# Editing a minibinder against a bacterial sugar phosphatase

The target is bacterial D,D-heptose 1,7-bisphosphate phosphatase: MNPQPAIFLDRDGTLIEDRGHLRSTAEVAFFPATVPALRRLQPHFRLFIVTNQPGVSLGEVTMADVQRVNDHVVARLRAAGVEIVAVYCCPHQRSEGCACIKPKPFFMEQAVREHGVDLGHSFTVGDHPHDVHLACNAGATGIFVLTGHGMKHRDELGADDVVAKDIEEAADIILRLRSERSHATAH

The starting design is a 68-residue minibinder: MSEEARALFREILRQLREARRRDEDEASFEFGGVRYELSRSGDLVSVYYEDPGVYIYWPIPTLERAVE

This is the structural model for those sequences.
Amino acid sequence: MNPQPAIFLDRDGTLIEDRGHLRSTAEVAFFPATVPALRRLQPHFRLFIVTNQPGVSLGEVTMADVQRVNDHVVARLRAAGVEIVAVYCCPHQRSEGCACIKPKPFFMEQAVREHGVDLGHSFTVGDHPHDVHLACNAGATGIFVLTGHGMKHRDELGADDVVAKDIEEAADIILRLRSERSHATAH
Amino acid sequence: MSEEARALFREILRQLREARRRDEDEASFEFGGVRYELSRSGDLVSVYYEDPGVYIYWPIPTLERAVE
Repeated sequence: MNPQPAIFLDRDGTLIEDRGHLRSTAEVAFFPATVPALRRLQPHFRLFIVTNQPGVSLGEVTMADVQRVNDHVVARLRAAGVEIVAVYCCPHQRSEGCACIKPKPFFMEQAVREHGVDLGHSFTVGDHPHDVHLACNAGATGIFVLTGHGMKHRDELGADDVVAKDIEEAADIILRLRSERSHATAH
Repeated sequence: MSEEARALFREILRQLREARRRDEDEASFEFGGVRYELSRSGDLVSVYYEDPGVYIYWPIPTLERAVE
């Protein structure tokens, strides 16, 4: 079989504006760069969403609300020619000690089993240090974005962490790294 | 993809077809000793895995392609 490289995308603050615990599709606002960036990545990577939704455990949204928002996001992307392979959602608060909340690699490991993902050539993209640590824990490469809460958490990153202004620059970096890695191993 | 994952995807698709025949969007089932709850919205199925209590959302065409 031929494992495929993938990109695991945070939803809030990375693909769409972070407006807290979303309850309705009216609250969904894509960044202008989201669709163009994902269209550039899609020929080379399978695209996944990995999202922590602690509002469920906190009682601030229902799983039906989360499903409605995720369905809308996936449908809007598909209408724009972008296919999401799966959405992985953790509904827990961090204090619960669950097995799945980012930066635990649970969902990335599940994607290997379910979809044949090549984690070594895969990336995460997100606006929280947990998204970068997720990649480290799974053996992938993390890309930190400054949209959403990214500027707030920027100083929690080390000098060697990969930082992008937004999803557009993240795509530029990912494609450059892909090209460099391909040339380094192909001779 | 593992054979276990392929078998689970086939079962999810079967459950969706059975629910649709009943004009319903939800089903519960067991597979491999684990309880699952599914809910359909448009072309997206939400699958709740009771252990460890997580939700995974798939576009139904993704599942269909995976089991072919």

The binder's fourth strand pairs with a target strand through backbone hydrogen bonds to Val87 and Cys89. On one side lies the target helix bearing Gln67, Asp71 and Val74. On the other, the helix running from Phe106 to His115 meets both the fourth strand and the binder's N-terminus. All structures and outcomes here are computed predictions about the interface, not measurements. Each round edits the best design so far, called the reference.

## The paired strand

Is binding to the target preserved in the I56M variant?

No, predicted binding is reduced, and the starting design remains the reference. Methionine touches target Tyr88 and Gln110 as isoleucine does, while contacts around target Gln67 and Asn70 shift or disappear. Isoleucine branches close to the backbone, a shape that may suit this strand position better.

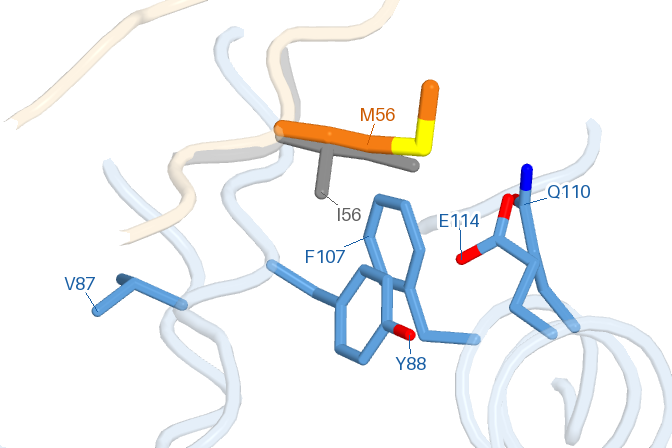
I56M is shown with the old side chain gray, the new one orange, and target residues including Tyr88 and Gln110 blue. Throughout, dashed lines are the polar contacts of just the one model drawn; some don't hold up in repeat predictions, and the text doesn't count them.

Does Y57L improve, impair or maintain binding?

Predicted binding improves greatly, and the variant becomes the reference. The backbone bond to target Val87 stays, but the side chain trades target Gln67 and Cys89 for Asn70 and Val74, while binder Tyr55 picks up Gln67. Compact, nonpolar leucine probably fits between the target's helix and strand better than a long aromatic group.

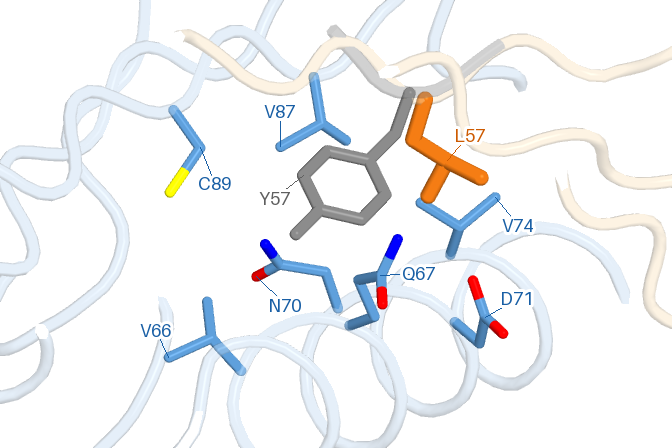
Y57L is shown among target Gln67, Asn70, Val74, Val87 and Cys89.

## The loop salt bridge

What happens to affinity when D43E is introduced?

Predicted affinity falls, so Asp43 stays. Either acid forms a salt bridge from this binder loop to target Arg78. Elsewhere, binder Ser41 gains a hydrogen bond to target Asp71, but binder Leu57 loses target Val74. Accommodating the longer glutamate may disturb that packing.

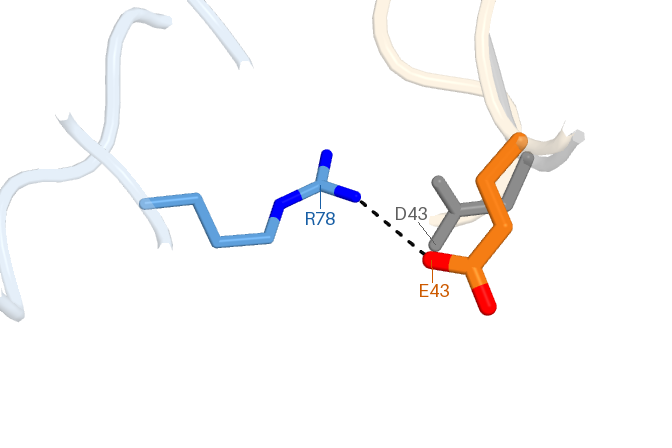
D43E is shown beside target Arg78.

## The binder's N-terminus

Is binding preserved with M1N?

Yes, it is essentially preserved in the prediction, and the reference keeps Met1. Methionine rests against target Glu114, whereas asparagine only grazes Arg113, suggesting that this terminal side chain contributes little.

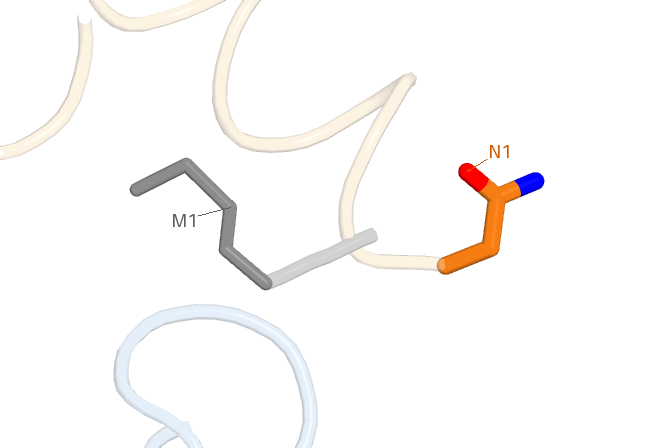
M1N is shown with the old binder laid onto the new pose and no target residue near enough to draw.

Does S2T strengthen binding, weaken it or leave it alone?

Binding is predicted to strengthen, and Thr2 is carried forward. Threonine keeps serine's backbone hydrogen bond to target Arg113 and also packs against that residue, plausibly through its extra methyl group. Farther away, binder Tyr55 gains contact with target Pro91.

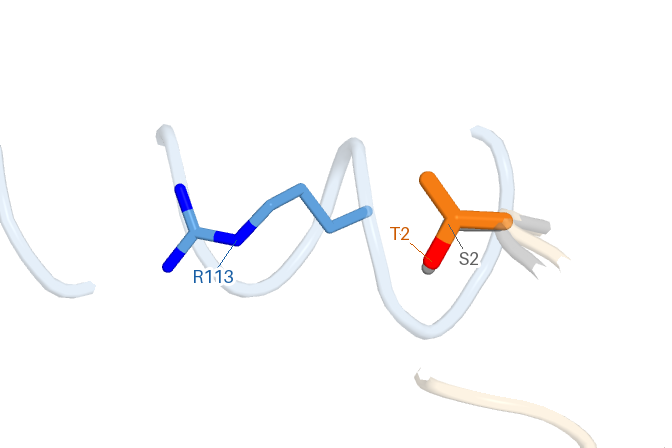
S2T is shown beside target Arg113.

How does affinity respond to T2Y?

Computed affinity falls sharply, and Thr2 stays. Tyrosine still lies against target Arg113, but the backbone hydrogen bond is gone, as is binder Tyr55's contact with target Pro91. The bulky ring may keep the two backbones from meeting closely.

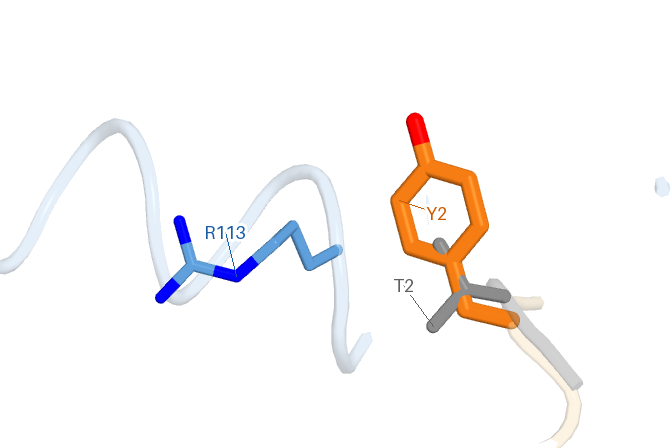
T2Y is shown beside target Arg113.

Does the T2I variant preserve binding?

No, modelled binding is reduced, and the edit is dropped. Isoleucine meets target His115 and gives up both the bond and the packing with Arg113, while binder Met1 leaves target Glu114. Isoleucine is branched like threonine, so branching alone seems insufficient here, and small size or polarity may matter.

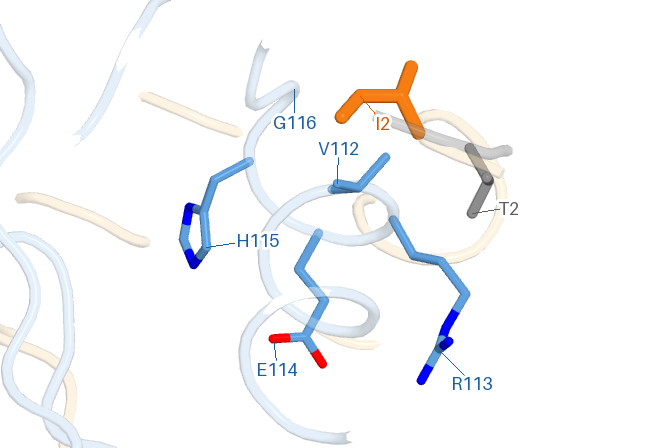
T2I is shown with target Arg113, Glu114 and His115.

## The sheet and the flanking helices

Is S46N expected to improve, impair or maintain binding?

It is expected to improve binding, and Asn46 joins the reference. On the binder's third strand, serine hydrogen-bonds to target Gln67. Asparagine still touches Gln67 but bonds to Asp71 instead. Its longer amide probably reaches a more favorable partner in that charged carboxylate.

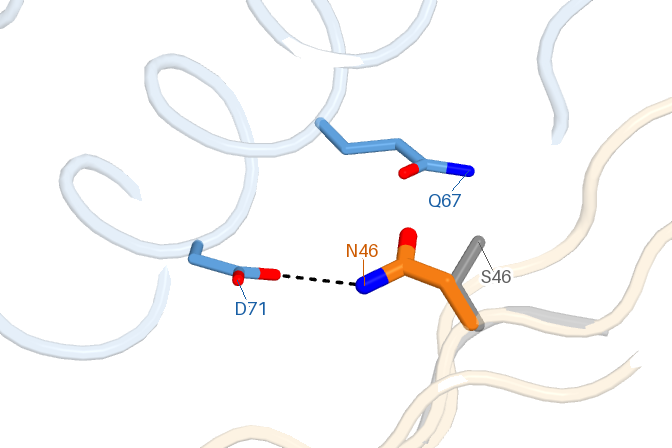
S46N is shown with target Gln67 and Asp71.

What does I56Q do to affinity?

Predicted affinity drops, so Ile56 remains. Glutamine keeps contact with target Tyr88 and adds a hydrogen bond to Gln110. However, binder Tyr49 loses its bond to target Glu114, and binder Val54 and Trp58 lose packing against target Phe106 and His115, respectively. As with methionine, a long, flexible side chain may support the strand less well.

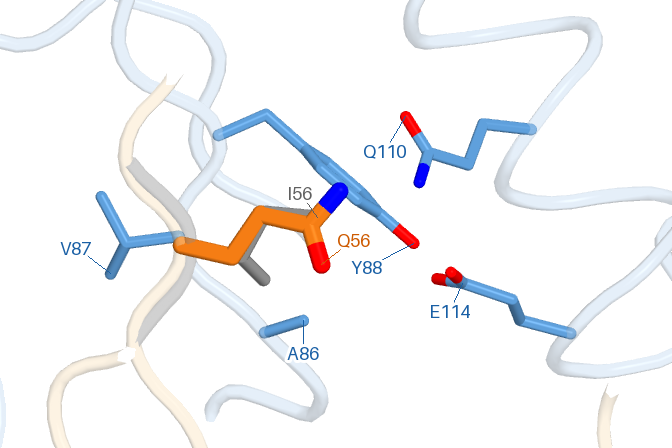
I56Q is shown with target Tyr88, Gln110 and Glu114.

Is binding retained with P52K?

Yes, predicted binding is about the same, and Pro52 stays. From the loop before the fourth strand, proline touches target Ala99 and Phe106, and its backbone bonds to His92. Lysine keeps only Phe106. The contacts do not explain why these losses cost so little.

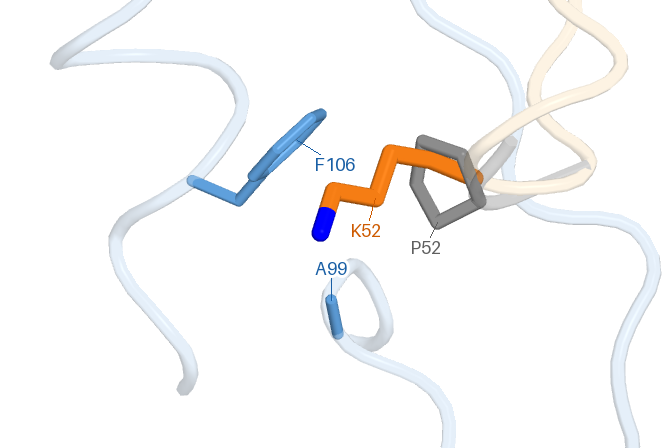
P52K is shown with target Ala99 and Phe106.

Does S41A help, harm or maintain binding?

It is predicted to maintain binding, leaving the reference unchanged. Serine and alanine both merely brush target Asp71 from the second strand, so the hydroxyl appears dispensable. Binder Pro52's backbone bond to target His92 also disappears without evident cost.

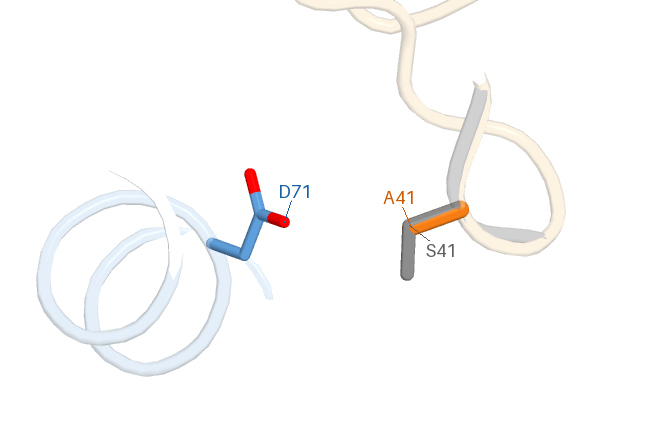
S41A is shown near target Asp71.

What happens to affinity with Y55L?

Modelled affinity holds steady, and Tyr55 is kept. Leucine retains the backbone bond to target Cys89 and the packing against Met63, exchanging Pro91 for Gln67. Other contacts come and go nearby. Strand pairing and a nonpolar surface for Met63 may be most of what this position needs.

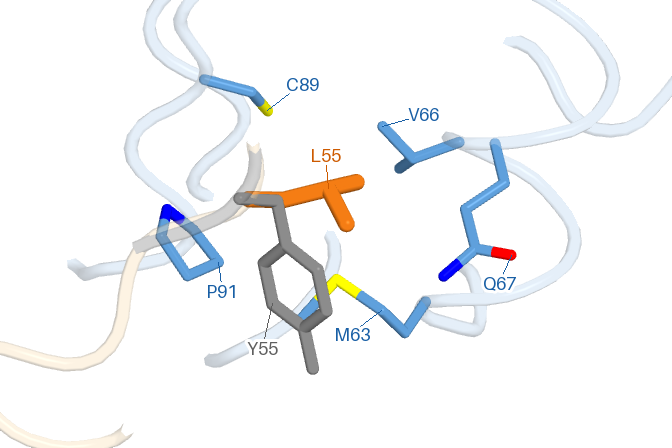
Y55L is shown with target Met63, Gln67, Cys89 and Pro91.

## The paired strand and the N-terminal segment

Is binding preserved when A5S, V54Y, I56V and W58Y are made together?

It is predicted to be preserved and improved, and all four enter the reference. In the binder's first helix, Ser5 keeps alanine's contact with target Glu114 and adds a hydrogen bond to the Arg113 backbone. Binder Tyr54 still meets target Phe106 and Phe107, leaves Cys100 and bonds to Gln110.

Binder Val56 touches target Tyr88 as isoleucine does. Binder Tyr58 stays against target Ala86 and Glu114 but leaves His115, bonding to Glu114 instead. The new hydroxyls may suit this helix's polar groups, although no single edit can be credited.

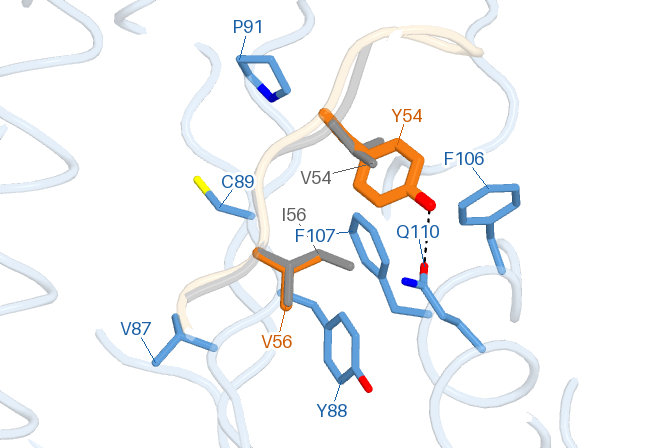
V54Y and I56V are shown with target Tyr88, Phe106, Phe107 and Gln110.

On this new reference, does Y55L improve, impair or maintain binding?

Computed binding is maintained, and Tyr55 again stays. Leucine once more keeps target Met63 and Cys89 while swapping Pro91 for Gln67, and binder Tyr48 also reaches Met63. The same outcome on both backgrounds suggests that the aromatic ring is optional.

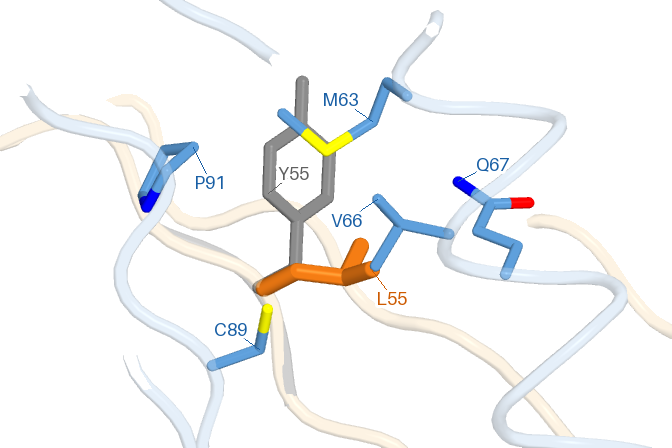
Y55L is shown among target Met63, Val66, Gln67, Cys89 and Pro91.

What becomes of affinity when T2D is introduced?

Predicted affinity holds level, so Thr2 remains. Aspartate keeps both the backbone bond and the packing with target Arg113, although binder Ser5 loses its bond to that residue. This fits a preference for short polar side chains that allow both interactions.

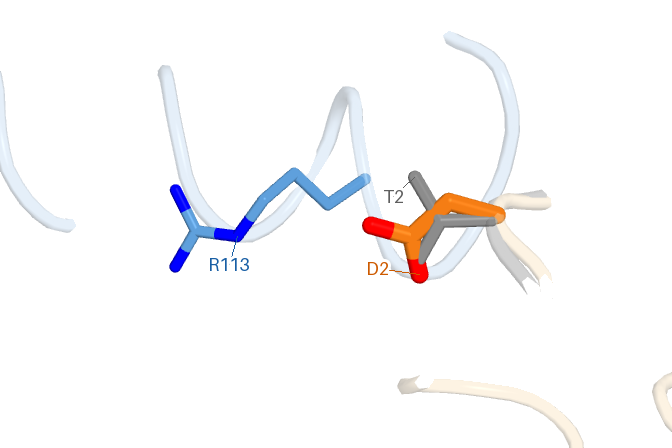
T2D is shown beside target Arg113.

## The whole interface

The best design carries S2T, A5S, S46N, V54Y, I56V, Y57L and W58Y. Its interface is confidently modelled, and it is predicted to bind far better than the start.

Its sequence is: MTEESRALFREILRQLREARRRDEDEASFEFGGVRYELSRSGDLVNVYYEDPGYYVLYPIPTLERAVE

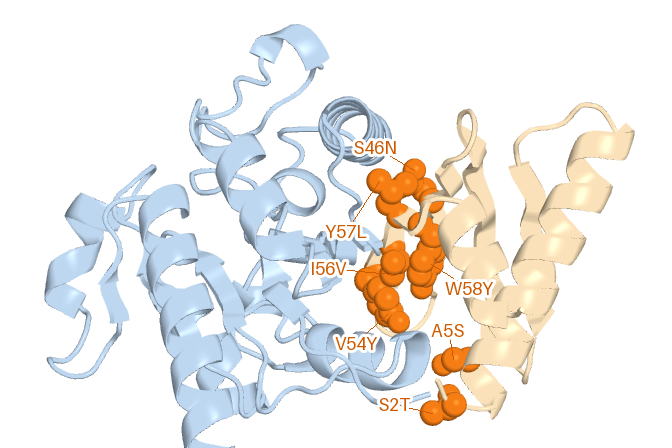
The final complex shows the target in pale blue, the binder in pale orange, and side chains changed from the start as orange spheres.

The predictions favor a binder whose positions 55 and 57 pair, backbone to backbone, with target Cys89 and Val87. Position 57 strongly prefers leucine to tyrosine, while 55 accepts either. Position 56 appears to suit isoleucine or valine against target Tyr88.

Around that strand, they favor Asn46 facing target Asp71, the short acid Asp43 facing target Arg78, and threonine or aspartate at position 2 against target Arg113. Binder Ser5, Tyr54, Val56 and Tyr58 are supported only as a group, and positions 1, 41 and 52 tolerate the edits tried.

They disfavor tyrosine or isoleucine at position 2, glutamate at 43, and methionine or glutamine at 56, even when the edit brings a new hydrogen bond.